# Design review: a minibinder for the mini-circle protein

Target, the mini-circle protein: MTTWTAPEAQRVDEPTTGDERAMLQGWLDWHRQTLLSKCAGLTAEQLKVASAEPSNLTLLGLVRHMTEVERSWFRQRAAAQDVPDLYSSPDNPDGDFDDVAQADAEADLAAFRAELELADAAAAGLSLDSEFTGRRSQISVRWVYLHMIEEYARHNGHADLIRERIDGATGD

Starting binder, 76 residues: SKLTPKELLKFARENFYNKPKYGKEAIEIAEKALNDSSLSKKEREELLKKAVKHLAHQDKQDGEPSLIIQEFGLYQ

The predicted pose of the binder on its target:
Amino acid sequence: MTTWTAPEAQRVDEPTTGDERAMLQGWLDWHRQTLLSKCAGLTAEQLKVASAEPSNLTLLGLVRHMTEVERSWFRQRAAAQDVPDLYSSPDNPDGDFDDVAQADAEADLAAFRAELELADAAAAGLSLDSEFTGRRSQISVRWVYLHMIEEYARHNGHADLIRERIDGATGD
Amino acid sequence: SKLTPKELLKFARENFYNKPKYGKEAIEIAEKALNDSSLSKKEREELLKKAVKHLAHQDKQDGEPSLIIQEFGLYQ
């Protein structure tokens, strides 16, 4: 067994000033690093604990889930990139969470960090007012940032409780 | 209550023609189920199930309720 533990987060405080894009990006970045901060210092085995039964949520599952959500909204939808899914599939639609027992935690955390860079690169050339077609409505890039902040905030609340139940650590 | 290859292909083309990846794959799978005369009945049924799963997953990735369940009332 290796002694690998999840790396420390590199959080920068949420901006309180700046233009709209800077505010959206900074709030997204805070939440991205908050998820990583809830993983920091834990072993691969600890990251795979479903500590809030009956939920099957785990910290590693949340990382895998958010990696795929980043890829879906910023790269596949907003930037129209033809890139494959990572963890879920038609035959395994919840593979982000259901497959954590067999997952490589170090690789999955590295993939998350890489996806953040790729998502930012995909979004950098798009105006916040740019739109793409959803099923029944147009969706703006601005909406994607707001949605991602919302999704992270909800899941970071889940991560707070999961982490506390693993080792007693608390705090935002 | 049964969904035929022809019905599935029509549905997929009408609603998912521009939906990479799983929408496009569902159309290809439905085309094979309809047009490949060498398939057994069982093989054809498995392709139909696969195409339905692709359409449902496309909607999940799009953050939408499953359109194929809504349209065909799959309560089984």
């Amino acid at each position: 067994m290796t002694t690998w533990t999840a790396p420390e987060a590199q959080r920068v405080d949420e901006p309180t000033t700046g233009d709209e894009r800077a505010m959206l990006q900074g709030w997204l970045d805070w939440h991205r690093q908050t998820l990583l901060s809830k993983c920091a210092g834990l072993t691969a085995e600890q990251l795979k604990v479903a500590s809030a039964e009956p939920s099957n949520l785990t910290l590693l599952g949340l990382v895998r889930h958010m990696t795929e959500v980043e890829r879906s909204w910023f790269r596949q939808r907003a930037a129209a990139q033809d890139v494959p899914d990572l963890y879920s599939s038609p035959d395994n639609p919840d593979g982000d969470f259901d497959d954590v027992a067999q997952a490589d935690a170090e690789a999955d955390l590295a993939a998350f960090r890489a996806e953040l860079e790729l998502a930012d690169a995909a979004a950098a050339g798009l105006s916040l007012d740019s739109e793409f077609t959803g099923r029944r409505s147009q969706i703006s890039v601005r909406w994607v940032y707001l949605h991602m902040i919302e999704e992270y905030a909800r899941h970071n609340g889940h991560a707070d409780l999961i982490r506390e139940r693993i080792d007693g650590a608390t705090g935002d | 209550s049964k969904l035929t290859p022809k019905e599935l292909l029509k549905f997929a083309r009408e609603n998912f023609y521009n939906k990479p990846k799983y929408g496009k794959e569902a159309i290809e799978i439905a085309e094979k189920a309809l047009n490949d005369s060498s398939l057994s009945k069982k093989e054809r049924e498995e392709l139909l199930k696969k195409a339905v799963k692709h359409l449902a997953h496309q909607d999940k990735q799009d953050g939408e309720p499953s359109l194929i369940i809504q349209e065909f009332g799959l309560y089984q």

The target site combines helical residues, including Glu68, Trp73, Arg77 and Asp96, with two loop segments, Asp85 to Asp94 and Gly134 to Arg136. All structures and binding outcomes here are computed, and none has been measured. Each design modifies the best binder so far, called the template, and is compared with it.

## 1. p.His54Trp

Predicted effect of p.His54Trp, in helix 3, on binding: essentially none. Neither binder can be placed reliably on the target, so contacts offer no explanation. The starting sequence remains the template.

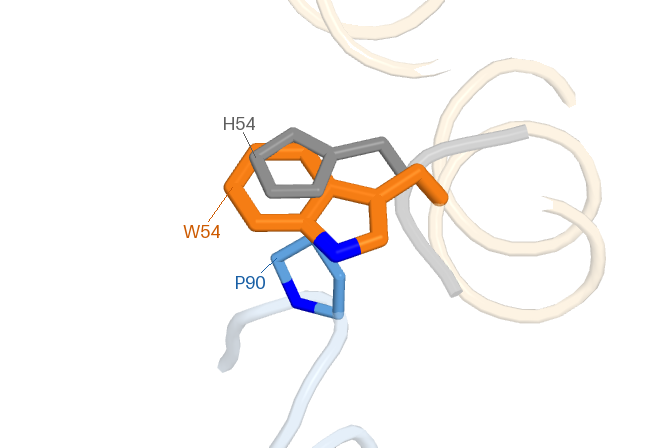
Substitution p.His54Trp near target Pro90, with the old side chain gray, the new one orange and target residues blue. Throughout, dashed lines are the polar contacts of just the one model drawn; the description keeps to bonds found in a majority of the models.

## 2. p.Phe16Gly and p.Gln61Met

Our model estimates that p.Phe16Gly, in a loop, and p.Gln61Met, in helix 3, together boost binding. The binder now takes a defined position, with Met61 against target Glu68 and Gly16 grazing target Arg135. Neither substitution can be credited alone, and both enter the template.

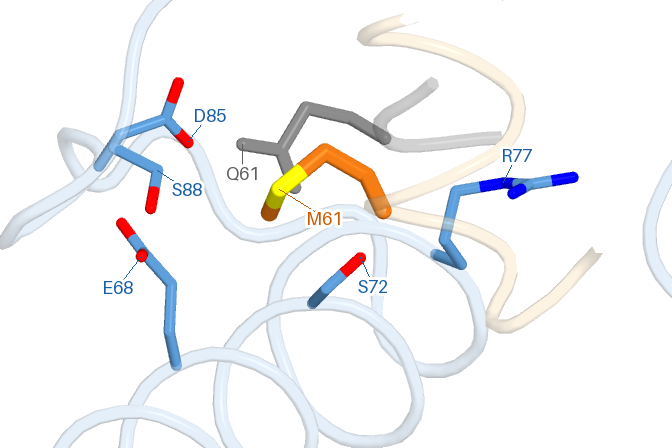
Substitution p.Gln61Met with target Glu68, Ser72 and Arg77.

## 3. p.Pro20Val

Following p.Pro20Val, the complex shows greatly improved predicted binding. The loop proline has no consistent partner, whereas valine rests against target Gly134 and Arg135. Its branched side chain probably fits this loop well enough to outweigh the lost packing of binder Tyr22 on target Asp85. Val20 joins the template.

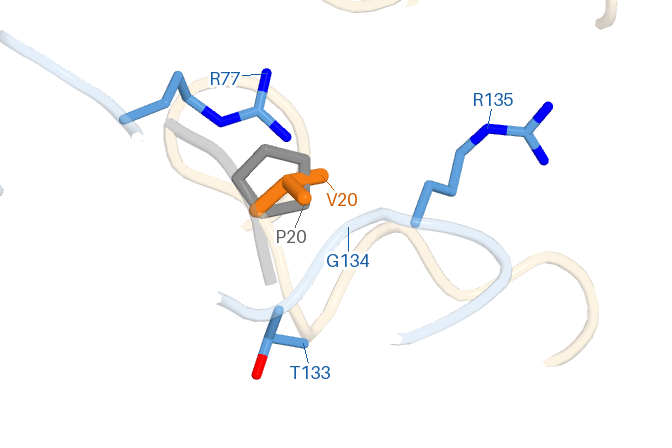
Substitution p.Pro20Val beside target Gly134 and Arg135.

## 4. p.Tyr17Trp and p.Met61Leu

Predicted direction of binding with p.Tyr17Trp and p.Met61Leu: downward. Loop residue 17 still lies against target Arg135, while Leu61 trades methionine's packing on target Glu68 for glancing contacts with target Glu68, Ser72 and Trp73. Either change of shape could be responsible, and neither is kept.

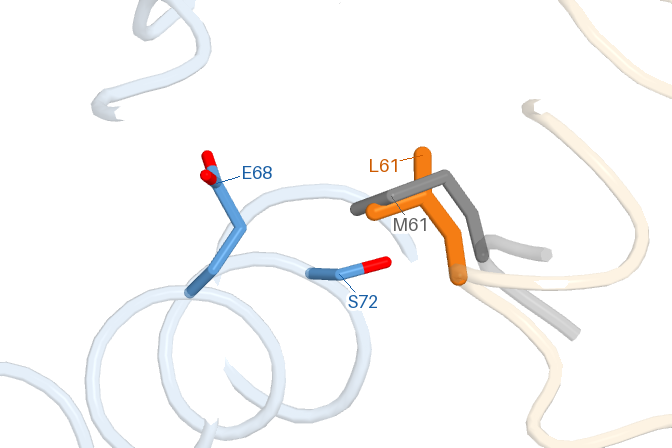
Substitution p.Met61Leu with target Glu68 and Ser72.

## 5. p.Glu64Gln

Our model estimates that p.Glu64Gln leaves binding about the same. The neutral amide gives up this loop position's salt bridges to target Arg135 and Arg136, suggesting that they bring little net benefit. The template keeps Glu64.

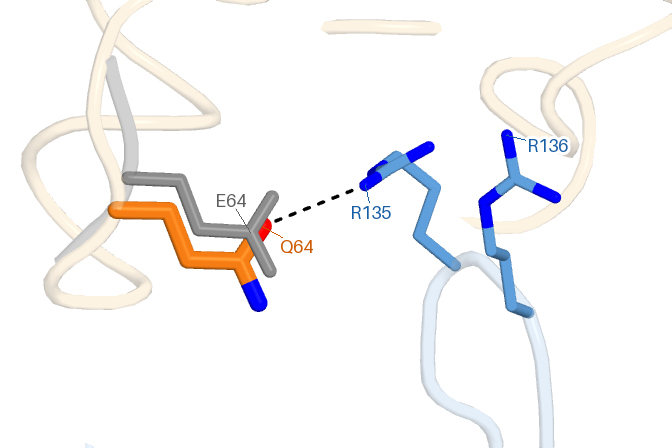
Substitution p.Glu64Gln near target Arg135 and Arg136.

## 6. p.Tyr17Lys

Following p.Tyr17Lys, predicted binding is severely impaired. Lysine still touches target Arg135, but puts a positive charge where an aromatic ring lay, probably causing repulsion. Binder Val20 and Met61 also lose contact with target Gly134 and Glu68, respectively. Tyr17 stays.

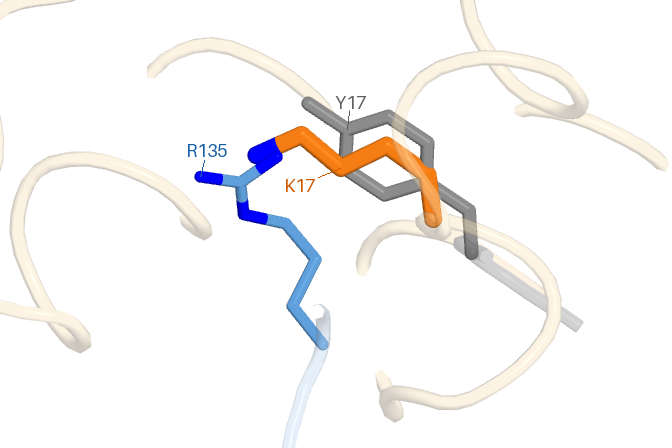
Substitution p.Tyr17Lys beside target Arg135.

## 7. p.Tyr22Phe

Expected change in binding with p.Tyr22Phe, in helix 2: little or none. Removing the hydroxyl removes a hydrogen bond to target Asp85, while the ring stays on target Pro90. That bond appears dispensable, though the template retains Tyr22.

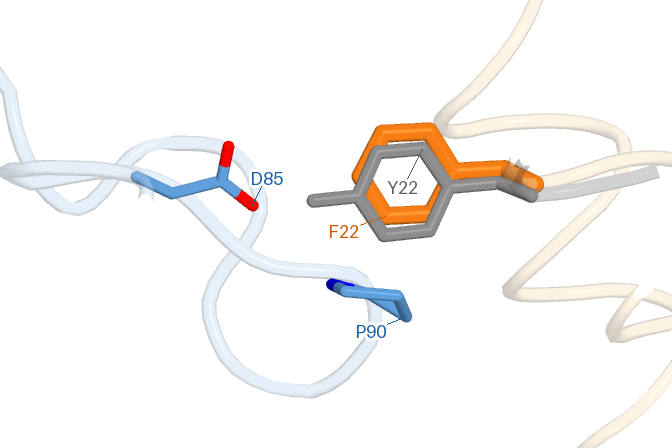
Substitution p.Tyr22Phe with target Asp85 and Pro90.

## 8. p.Val20Ala

Our model estimates that p.Val20Ala sharply diminishes binding. Alanine seems too short to maintain valine's contacts with target Gly134 and Arg135. A new salt bridge from binder Asp62 to target Arg135 does not compensate, and Val20 stays.

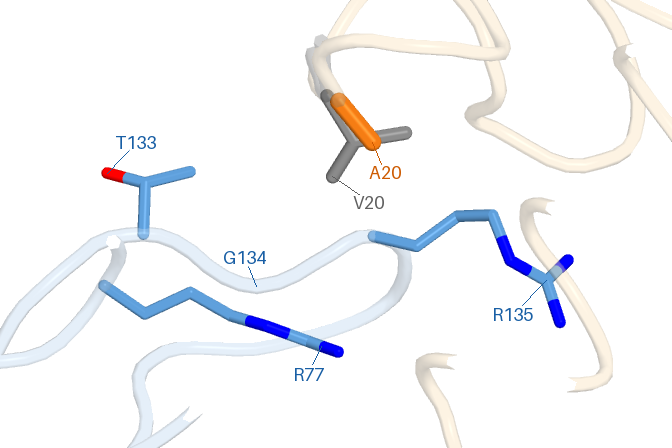
Substitution p.Val20Ala near target Gly134 and Arg135.

## 9. p.Lys50Arg

Following p.Lys50Arg, in helix 3, modelled binding is essentially unchanged. Neither side chain engages the target consistently. Binder Met61 loses its contact with target Glu68 at no evident cost, and the template is unaltered.

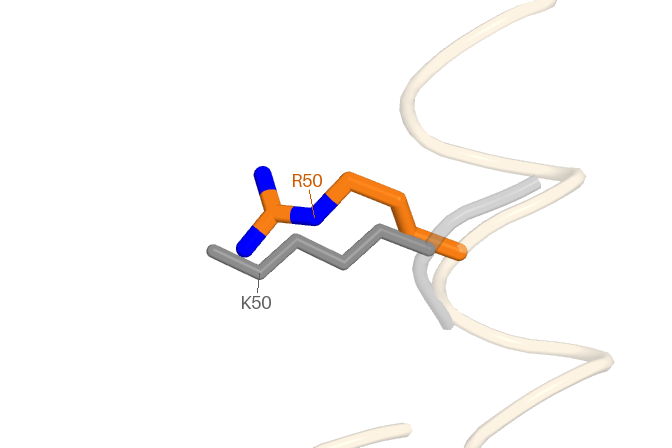
Substitution p.Lys50Arg, with no target residue near enough to draw.

## 10. p.Tyr22Asn and p.Lys60Asn

Predicted direction of binding with p.Tyr22Asn and p.Lys60Asn: downward. Asn22 only brushes target Pro90 and loses the hydrogen bond to target Asp85. In helix 3, Asn60 keeps a hydrogen bond to the backbone of target Pro93 but no longer packs there, and exchanges salt bridges with target Asp94 and Asp96 for hydrogen bonds to target Ser88 and Asp96.

Elsewhere, binder Lys53 leaves target Pro90, while binder Asn15 reaches target Arg136 and binder Asp62 reaches target Trp73 and His147. Losing the ring, the charge or both may outweigh these gains. Neither substitution is kept.

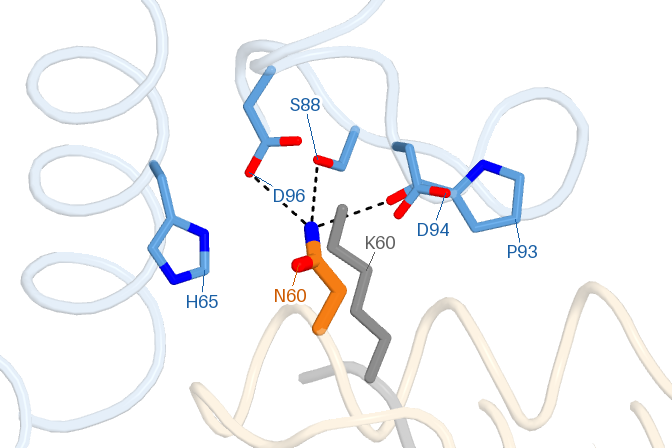
Substitution p.Lys60Asn with target Ser88, Pro93, Asp94 and Asp96.

## 11. p.Asp62Ile

Our model estimates that p.Asp62Ile, in helix 3, greatly diminishes binding. A salt bridge to target Arg77 gives way to hydrophobic contact with target Trp73, apparently a poor replacement for the charge pair. Asp62 stays.

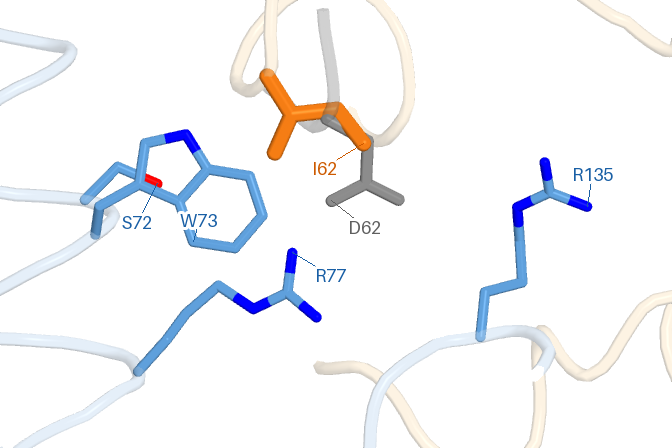
Substitution p.Asp62Ile near target Trp73 and Arg77.

## 12. p.Lys53Glu and p.Asp62Leu

Following p.Lys53Glu and p.Asp62Leu, both in helix 3, predicted binding falls steeply. Leucine, like isoleucine, meets target Trp73 and forfeits the bridge to target Arg77. Where Lys53 rests on target Pro90, Glu53 merely skims it and target Asp91, and binder Val20 loses target Gly134. Design 11 makes position 62 a likely contributor, but the effects are not separated here. The template stands.

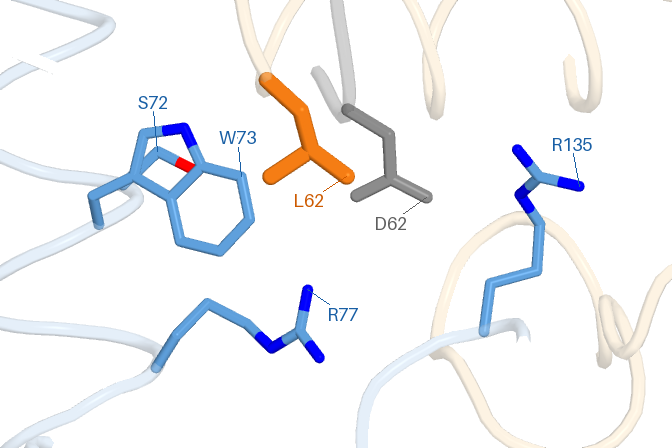
Substitution p.Asp62Leu near target Trp73 and Arg77.

## 13. p.Tyr17Asp and p.Lys19Thr

Predicted direction of binding with p.Tyr17Asp and p.Lys19Thr: steeply downward. In the template, these loop residues lie against target Arg135 and Thr133, respectively. The variant has no reliable placement, so the loss cannot be traced to particular contacts. Both substitutions are dropped.

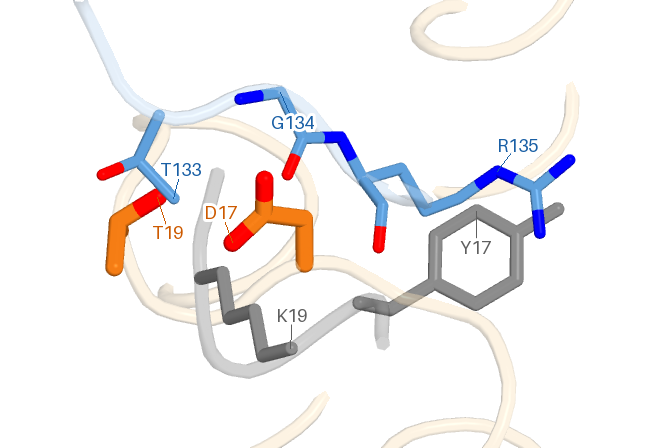
Substitutions p.Tyr17Asp and p.Lys19Thr laid onto the template's pose, beside target Thr133, Gly134 and Arg135.

## 14. p.His54Tyr

Our model estimates that p.His54Tyr makes no appreciable difference to binding. Both rings sit against target Pro90, which seems to accept either. The template keeps His54.

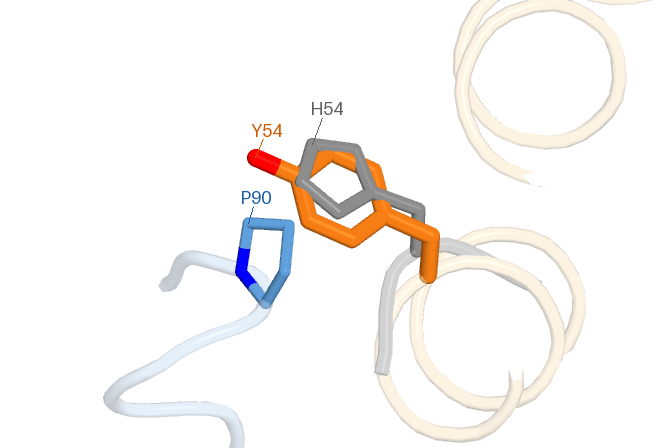
Substitution p.His54Tyr beside target Pro90.

## 15. p.Val20Glu

Following p.Val20Glu, the complex shows much weaker predicted binding. Glutamate pairs with target Arg77 and still touches target Arg135, but loses target Gly134, while binder Lys53 leaves target Pro90. A compact nonpolar fit appears to matter more here than an added salt bridge. Val20 stays.

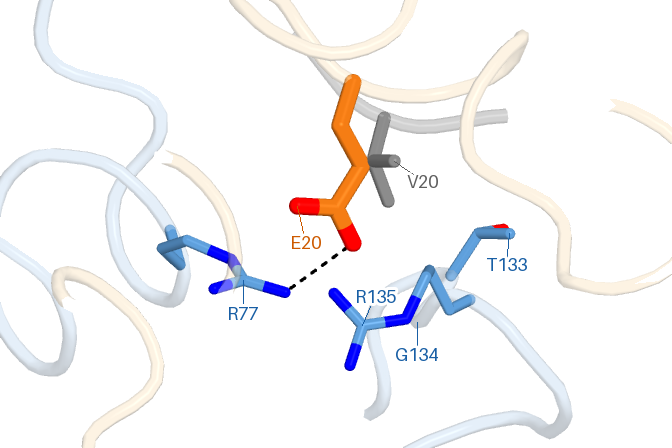
Substitution p.Val20Glu with target Arg77, Gly134 and Arg135.

## 16. p.Gln58Glu and p.Lys60Thr

Expected direction of binding with p.Gln58Glu and p.Lys60Thr, both in helix 3: downward. Glu58 turns a marginal contact with target Arg77 into a salt bridge, but Thr60 loses lysine's contacts with target Pro93, Asp94 and Asp96. Binder Met61 also leaves target Glu68. As in design 10, losing the long cationic side chain is a plausible but untested cause. Neither substitution is kept.

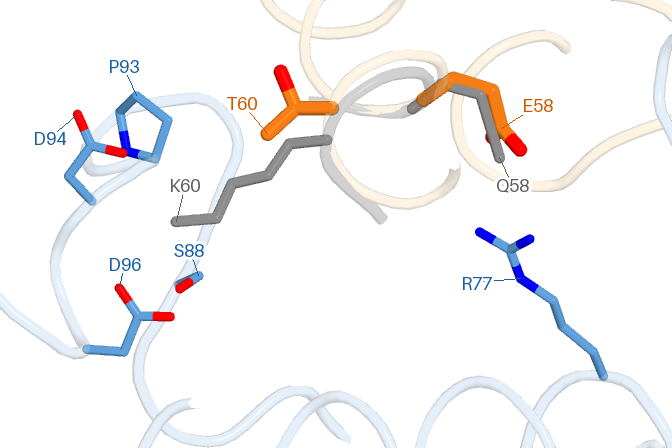
Substitutions p.Lys60Thr and p.Gln58Glu with target Arg77, Pro93, Asp94 and Asp96.

## 17. p.Leu67Gly

Our model estimates that p.Leu67Gly, in helix 4, leaves binding much as it is. Leucine only grazes target Arg135 and glycine has no stable contact, suggesting a peripheral position. Binder Met61 again leaves target Glu68. The template is unchanged.

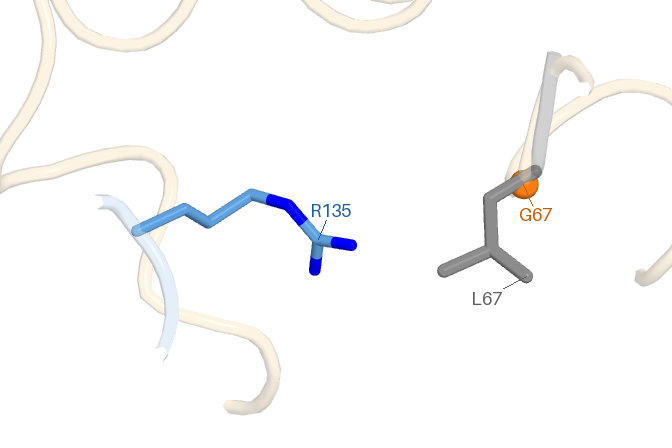
Substitution p.Leu67Gly near target Arg135.

## 18. p.His57Phe

Following p.His57Phe, in helix 3, the complex shows improved predicted binding. Phenylalanine gives up a hydrogen bond to target Asp85, keeps the packing on target Ser88, Ser89 and Pro90, and reaches target Pro93. The larger nonpolar ring probably suits these prolines better, even though binder Lys53 and Met61 stop packing on target Pro90 and Glu68, respectively. Phe57 joins the template.

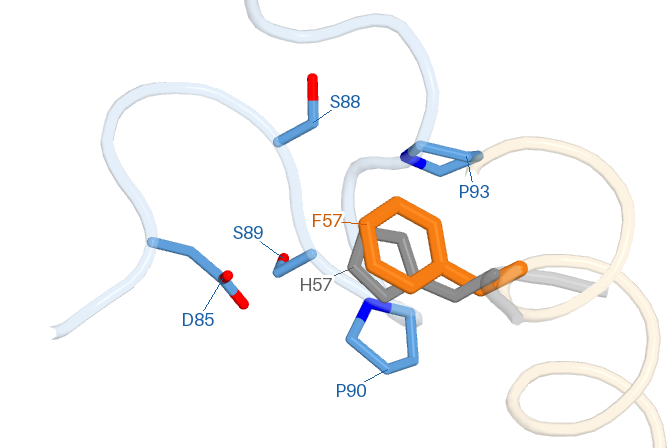
Substitution p.His57Phe with target Asp85, Ser88, Ser89, Pro90 and Pro93.

## The resulting binder

Design 18 is the best overall, with far stronger predicted binding than the start and a confidently modelled interface. It carries p.Phe16Gly, p.Pro20Val, p.His57Phe and p.Gln61Met.

Final sequence: SKLTPKELLKFARENGYNKVKYGKEAIEIAEKALNDSSLSKKEREELLKKAVKHLAFQDKMDGEPSLIIQEFGLYQ

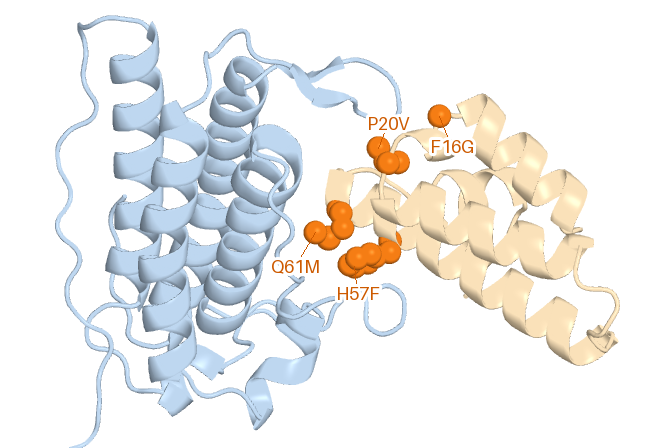
The final complex, with the target pale blue, the binder pale orange and side chains that differ from the start as orange spheres.

## What the target wants

Against target Gly134 and Arg135, the predictions favor valine at binder position 20 over proline, alanine or glutamate. They also favor tyrosine at binder position 17, where a positive charge is best avoided. Binder position 62 prefers aspartate, facing target Arg77, to a branched hydrophobic residue.

On the target's Pro90 and Pro93 loop, the predictions favor phenylalanine at binder position 57. A ring at binder position 22 and lysine at 60, beside target Asp96, also seem worth keeping, although that evidence comes from paired substitutions.

Binder positions 50, 54, 64 and 67 tolerate the changes tried, and binder Met61 need not touch target Glu68. Overall, the predictions favor close packing on both target loops with binder Asp62 retained, and disfavor trading that packing for extra polar contacts.